# Mutating a minibinder against COP9 signalosome complex subunit 8

The target was COP9 signalosome complex subunit 8.

Target sequence: MPVAVMAESAFSFKKLLDQCENQELEAPGGIATPPVYGQLLALYLLHNDMNNARYLWKRIPPAIKSANSELGGIWSVGQRIWQRDFPGIYTTINAHQWSETVQPIMEALRDATRRRAFALVSQAYTSIIADDFAAFVGLPVEEAVKGILEQGWQADSTTRMVLPRKPVAGALDVSFNKFIPLSEPAPVPPIPNEQQLARLTDYVAFLEN

Starting binder: SSDFEFDDDEEENFRLYMILRRIRMKAKQMLQKAENSDDEDGDEEKEELIELLEEILEFVDQLEQQYLPDDDDFDSFQ

This is the structural model for those sequences.
Amino acid sequence: MPVAVMAESAFSFKKLLDQCENQELEAPGGIATPPVYGQLLALYLLHNDMNNARYLWKRIPPAIKSANSELGGIWSVGQRIWQRDFPGIYTTINAHQWSETVQPIMEALRDATRRRAFALVSQAYTSIIADDFAAFVGLPVEEAVKGILEQGWQADSTTRMVLPRKPVAGALDVSFNKFIPLSEPAPVPPIPNEQQLARLTDYVAFLEN
Amino acid sequence: SSDFEFDDDEEENFRLYMILRRIRMKAKQMLQKAENSDDEDGDEEKEELIELLEEILEFVDQLEQQYLPDDDDFDSFQ
């Protein structure tokens, strides 16, 4: 019974994102309302879609950004995520009074960030100071320690250390791969080739009549 | 730049993104209109239009995946 409520909430955010994207697409002159932009920006952050968040921020008119401080608040959270400043993410989310439409998205983002922080610590550390860990997951130290014991980690109250246990395969957040200094990646093509550009031109002509 | 904002090197990415977004925008609107159409039955032109619009959306998704930055590319860790 309780599981259905959780599944509906996850479905609700994905549906809400689609609805907000459609509202922006249909907006006169391509300029949506501040609530639509706020929800879009927060939802992109929630889904770790950082490039869409950056593209959205670039396209929001400056006058709307300056007149609607909530947008700047959501952007500030995104900047903390971009910087990997996990304690700053929680502080920034908790410092703002979000509108009714944005608040549940920010609560979900905080929870998702906490789960990602747990995964990153489990992969990256053999031991970590409990206070540092608590800040990283955004919980009071006592609550953070309680949570790690449920995950099979160890805690030493004498040394005040947390000793992560390697996670079960498939538990890692894909964003962790960015912290591994491996060989240089293969070159990325900078722009579409001539055949792809020709197809784009044809599709634009068709869609615009 | 390592900032969350765009720099000059990323301007071509933004231009490509905006083109792809416009195409997606129009194709989705036309697809929704075609699927909600009150046609009687067996409208072969309607089904061909739907198939083309889905092909366009798939192509846009492929280009976005191939040419636009991956969300995993956060190199500005302090």

All structures and effects were computed from models of the interface, and none was measured by experiment.

## The binder's N-terminal loop and first helix

When F6W + E11K was applied, predicted contact with the target weakened. Binder Phe6 had rested against target Arg54, Tyr55 and Lys58, and binder Glu11 had formed a salt bridge with that lysine. The mutant could not be placed reliably, so its contacts were unknown. Charge repulsion or the bulkier ring might have been responsible, and the starting design remained the running best.

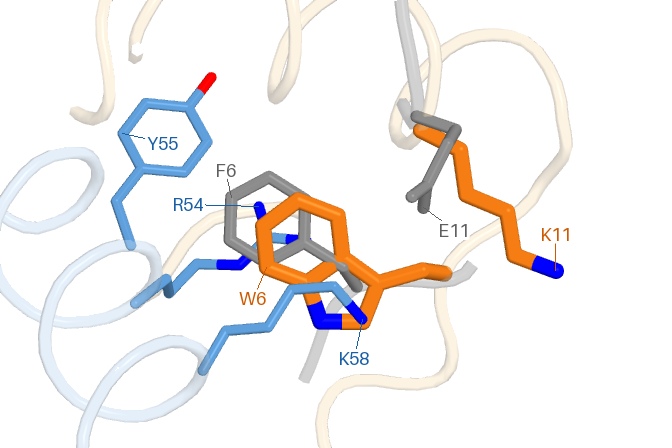
F6W + E11K near target Arg54, Tyr55 and Lys58, with old side chains in gray, new ones in orange and target residues in blue. Throughout, dashed lines are the polar contacts of just the one model drawn; some don't hold up in repeat predictions, and the text doesn't count them.

Against the running best, L16M + Y17L + L53F was predicted to give a poorer binder. Binder Leu16 had packed against target Pro192, while binder Tyr17 had hydrogen-bonded to target Asn52 and leaned on Tyr55. Binder Leu53 had only grazed the target. Again no trustworthy arrangement emerged. Leucine cannot make the tyrosine's hydrogen bond, but no one mutation could be blamed, and all were dropped.

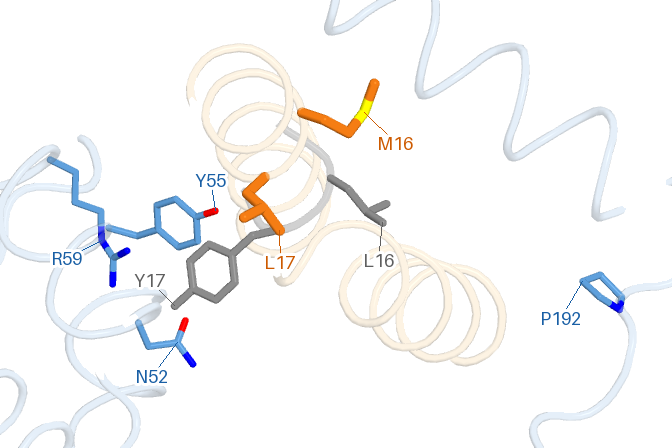
Y17L + L16M with target Asn52, Tyr55, Arg59 and Pro192.

With E10Y + L53I, the complex was expected to form about as readily. Binder Glu10 lost its salt bridge to target Arg54, and neither new side chain made lasting contact. Elsewhere, binder Gln29 and Met30 reached target Leu25 and Leu207, respectively, while binder Phe6 left target Lys58. The salt bridge seemed dispensable, unless the new packing offset its loss. The mutant was not kept.

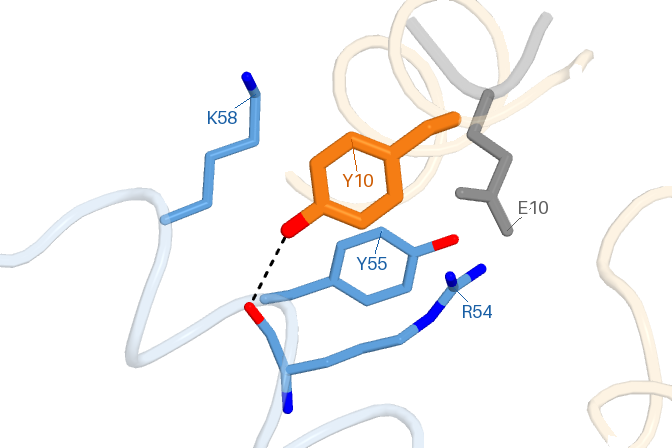
E10Y beside target Arg54, Tyr55 and Lys58.

Predicted binding of the target deteriorated after F14H. Binder Phe14 had lain across target Tyr55, Lys58 and Arg59, whereas histidine held only Lys58. Lysine and arginine have long hydrocarbon stems, and the smaller, more polar ring probably covered these and the tyrosine less well. Phe14 stayed.

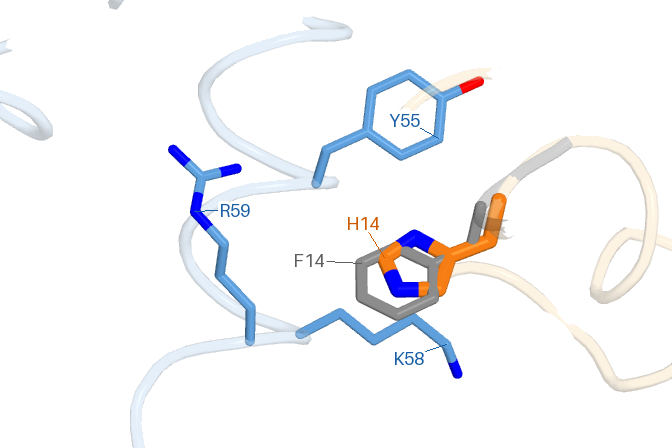
F14H against target Tyr55, Lys58 and Arg59.

## The binder's second helix and C-terminal segment

Modelled binding after F74A was on par with that of the running best. Binder Phe74 had packed against target Met50 and Trp82, while alanine merely brushed target Asn48. Losing a whole ring without a clear cost suggested that this contact contributed little. The mutation was set aside.

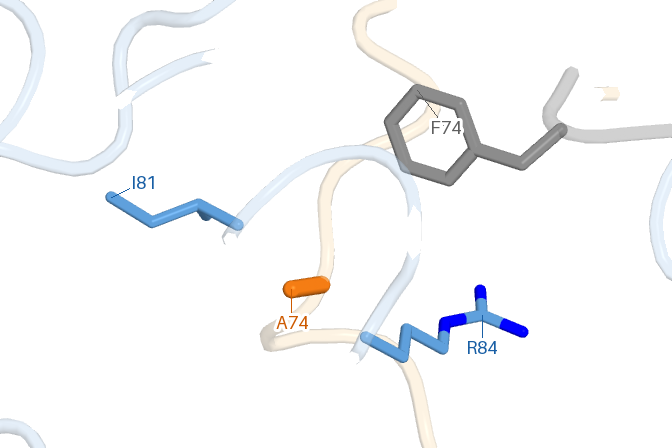
F74A near target Ile81 and Arg84, with the old binder laid onto the new pose.

When L52Y was applied, computed contact with the target strengthened. Binder Leu52 had packed against target Phe206, and tyrosine kept that contact while extending to target Tyr203. The broad ring presumably covered more of this aromatic face of the target's C-terminal helix. This mutant became the running best.

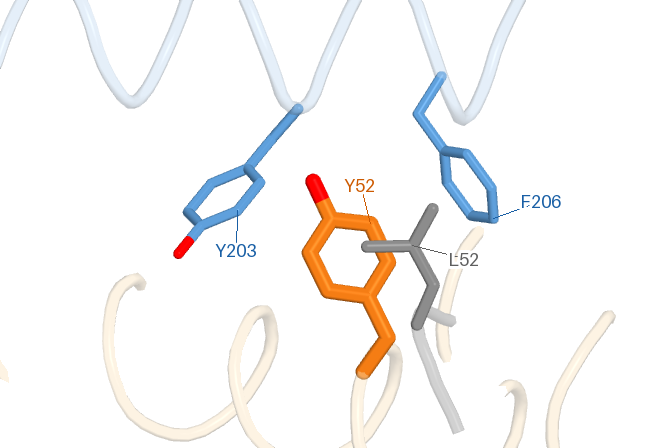
L52Y against target Tyr203 and Phe206.

Against the running best, D70P was predicted to leave binding about unchanged. Aspartate and proline at this binder loop position both just skimmed target Asn51. Neighboring Asp71 lost a hydrogen bond to the backbone of target Met50, apparently at little cost. The proline was not adopted.

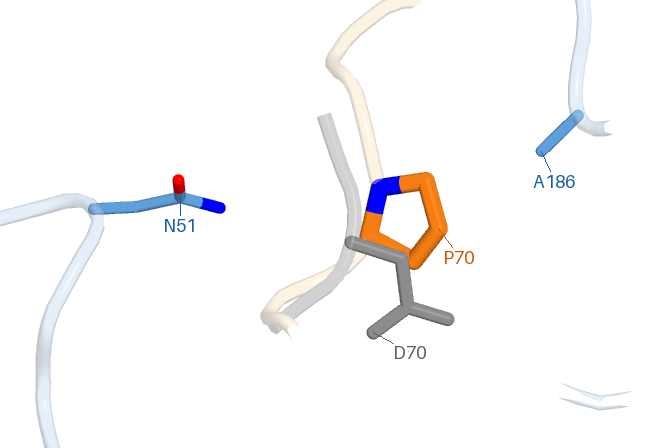
D70P with target Asn51 and Ala186.

With F74L + F77W, the complex was expected to form as readily as before. Binder position 74 traded target Met50, Ile81 and Trp82 for Asn48. Position 77 gave up packing on target Arg84 and Leu120 for packing on Ile81 and a backbone hydrogen bond to Arg84. Binder Phe4 and Glu5 also lost contacts. So much rearrangement to so little effect suggested loosely held termini, and the running best stood.

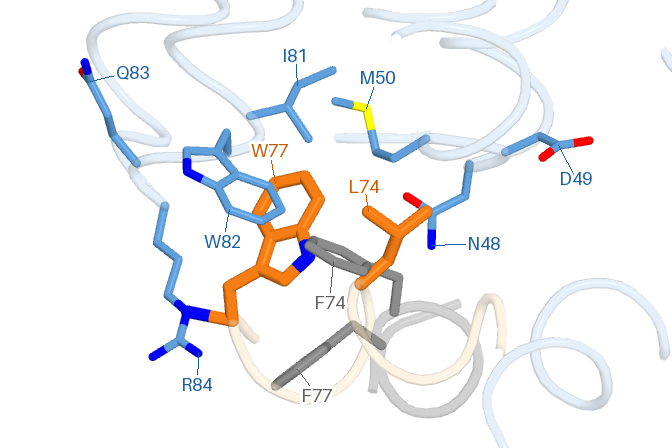
F77W + F74L near target Met50, Ile81, Trp82 and Arg84, with the old binder laid onto the new pose.

Predicted binding of the target improved after M25I + I56M. Binder Ile25 retained the methionine's contacts with target Glu21 and Leu25 and added Asn22. Binder Met56 stayed on target Tyr203 and Leu207 but let go of Phe206. Nearby, binder Arg22 gained packing on target Leu25, and binder Gln29 hydrogen-bonded to target Asn22. Binder Glu55 lost its hydrogen bond to target Tyr203, and binder Glu5 left target Trp75. Closer seating of the first helix was a plausible explanation, though neither mutation was tested alone. Both were carried forward.

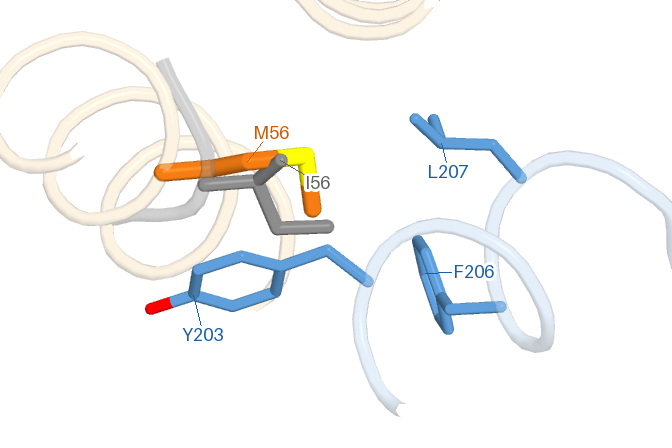
I56M against target Tyr203, Phe206 and Leu207.

Modelled binding after D72P + D75M matched that of the running best. The binder's two aspartates had made little or no contact, whereas Pro72 packed against target Trp82 and Met75 against target Arg116. Extra nonpolar contact in this segment brought no evident benefit, and the pair was not kept.

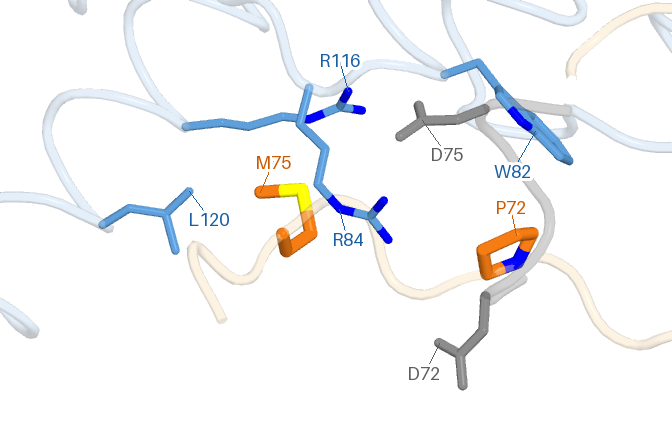
D75M + D72P near target Trp82, Arg84, Arg116 and Leu120, with the old binder laid onto the new pose.

## The binder's two long helices and the adjoining tail

When D9L + R21H was applied, predicted contact with the target stayed much the same. Binder position 9 made no steady contact either way. Binder Arg21 had formed a salt bridge with target Glu24 while packing against the like-charged target Arg59, and histidine only grazed both. Lost attraction and relieved repulsion may have cancelled. Binder Lys28 also paired with target Glu21, and binder Leu20 reached target Leu200. Neither mutation was retained.

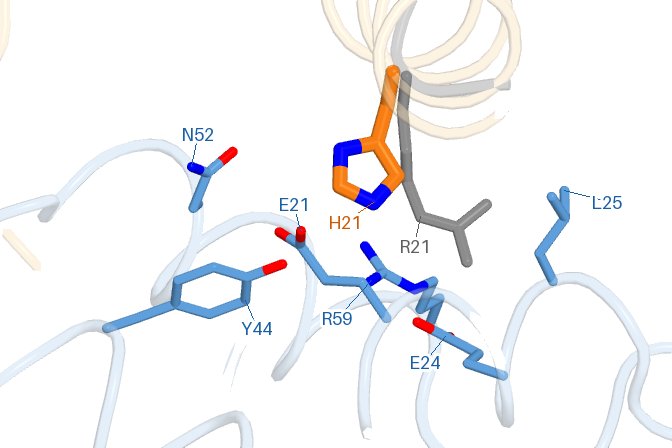
R21H among target Glu21, Glu24, Tyr44, Asn52 and Arg59.

Against the running best, R21H + Q78N was predicted to give an equivalent binder. Binder His21 again touched the target only lightly, and position 78 remained free. The bridge from binder Lys28 to target Glu21 reappeared, while binder Gln29 lost its hydrogen bond to target Asn22. Arg21 seemed replaceable, but without any advantage it stayed.

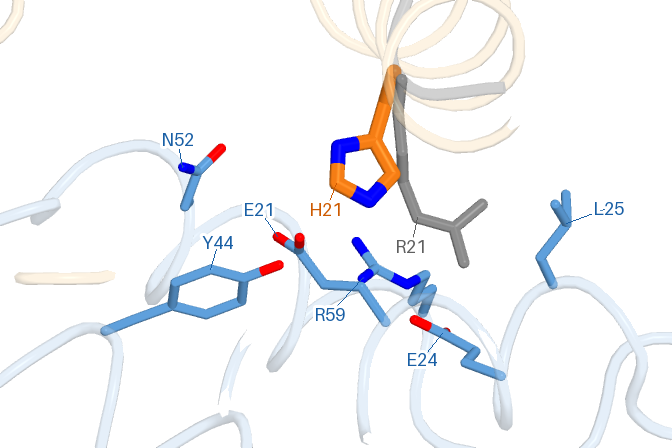
R21H with target Glu21, Glu24, Leu25, Asn52 and Arg59.

With D70E, the complex was expected to form just as readily. The longer acid at binder position 70 still scarcely met target Asn51. Added packing by binder Glu5, Phe6 and Phe74 made no clear difference. As with proline, the position appeared tolerant, and Asp70 remained.

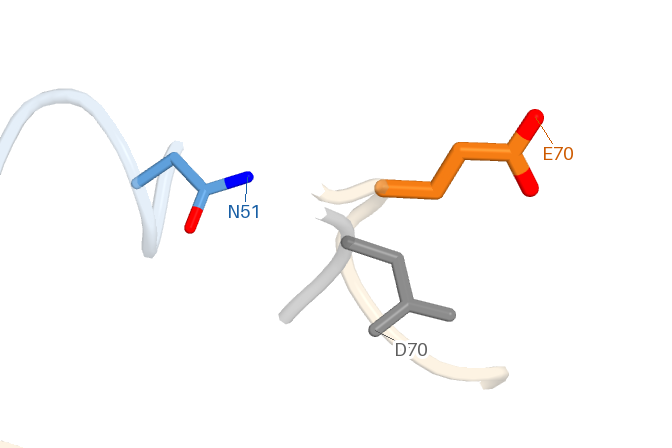
D70E beside target Asn51.

Computed binding of the target improved after R22Y + F59Y + D75M. Binder Tyr22 gave up the arginine's salt bridge to target Glu208 but packed against target Leu25, Val204, Leu207 and Glu208. Binder Tyr59 kept target Arg199, Leu200 and Tyr203 while losing Gln196, and binder Met75 met target Ile81. Binder Ile19 and Leu20 closed onto target Leu200, although binder Met30 lost target Phe206 and binder Gln66 lost its hydrogen bond to target Gln196. A ring at position 22 plausibly suited the largely nonpolar surface better than a charge, but the credit could not be divided. All three mutations entered the running best.

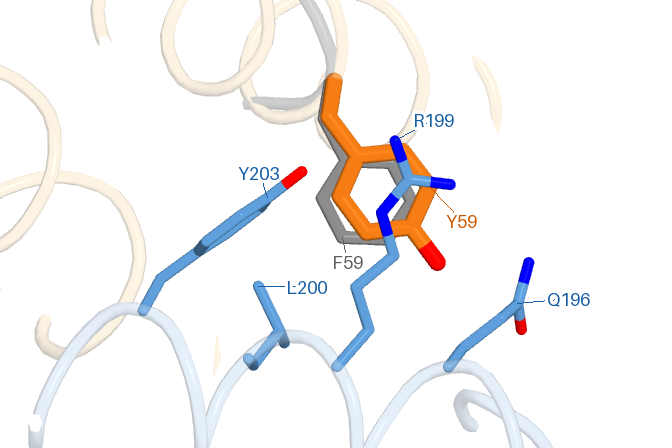
F59Y against target Gln196, Arg199, Leu200 and Tyr203.

Predicted binding after N13K + F77D + Q78N was level with that of the running best. Binder position 13 still only brushed target Tyr55, and position 78 stayed unengaged. Binder Asp77 formed a salt bridge with target Arg116, where phenylalanine had made no stable contact. However, binder Asp71 lost its hold on target Asn51, and binder Met75 left target Ile81. The tail seemed merely to exchange contacts, and the mutant was set aside.

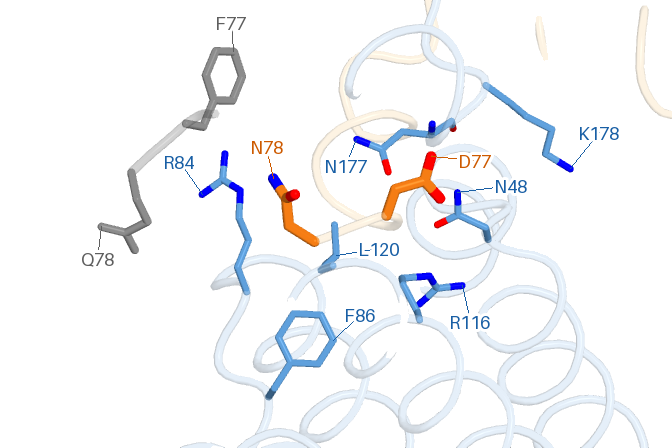
F77D + Q78N near target Arg84, Phe86, Arg116 and Leu120, with the old binder laid onto the new pose.

When Y17H + Q66K + F77D was applied, modelled contact with the target was essentially unchanged. Binder His17 kept the packing on target Tyr55 and hydrogen-bonded to target Arg59 instead of Asn52. Binder Lys66 was peripheral, Asp77 found no steady partner this time, and binder Glu55 lost its salt bridge to target Arg199. A polar ring may therefore suffice at position 17. The mutations were not kept.

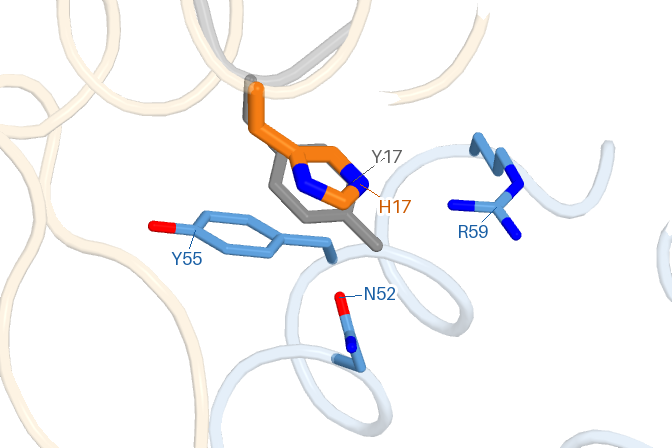
Y17H with target Asn52, Tyr55 and Arg59.

## What the target wants from a binder

The best design overall carried R22Y + M25I + L52Y + I56M + F59Y + D75M. It was predicted to bind far better than the starting design, with a confidently modelled interface.

Final binder: SSDFEFDDDEEENFRLYMILRYIRIKAKQMLQKAENSDDEDGDEEKEELIEYLEEMLEYVDQLEQQYLPDDDDFMSFQ

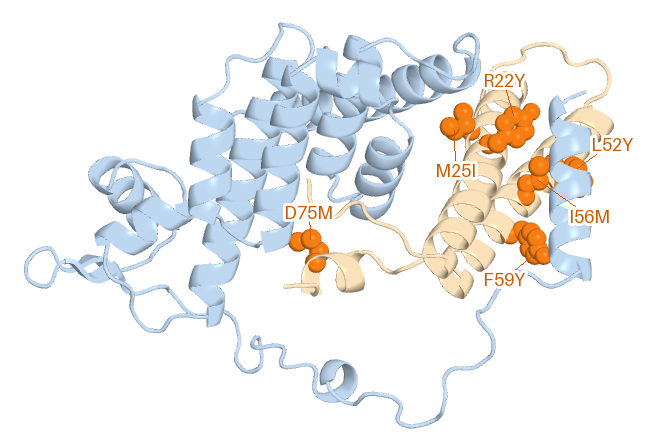
The whole final complex, with the target in pale blue, the binder in pale orange and the side chains that differ from the start as orange spheres.

The predictions favored broad nonpolar coverage of the target's C-terminal helix at Leu200, Tyr203, Val204, Phe206 and Leu207, together with the patch around target Leu25. Tyrosine at binder position 52 was the one gain shown in isolation. Tyr22, Ile25, Met56 and Tyr59 belonged to favorable combinations, and binder Ile19, Leu20, Ile23 and Leu63 completed the packing.

Across target Tyr55, Lys58 and Arg59, the predictions favored phenylalanine over histidine at binder position 14. They were also consistent with keeping Phe6, an acid at position 11 facing target Lys58, and a hydrogen-bonding ring at position 17. The changes to avoid were F14H and the combinations F6W + E11K and L16M + Y17L + L53F. Replacing the salt-bridging binder residues Glu10 and Arg21, or adding contacts only through the binder's tail, offered no predicted gain.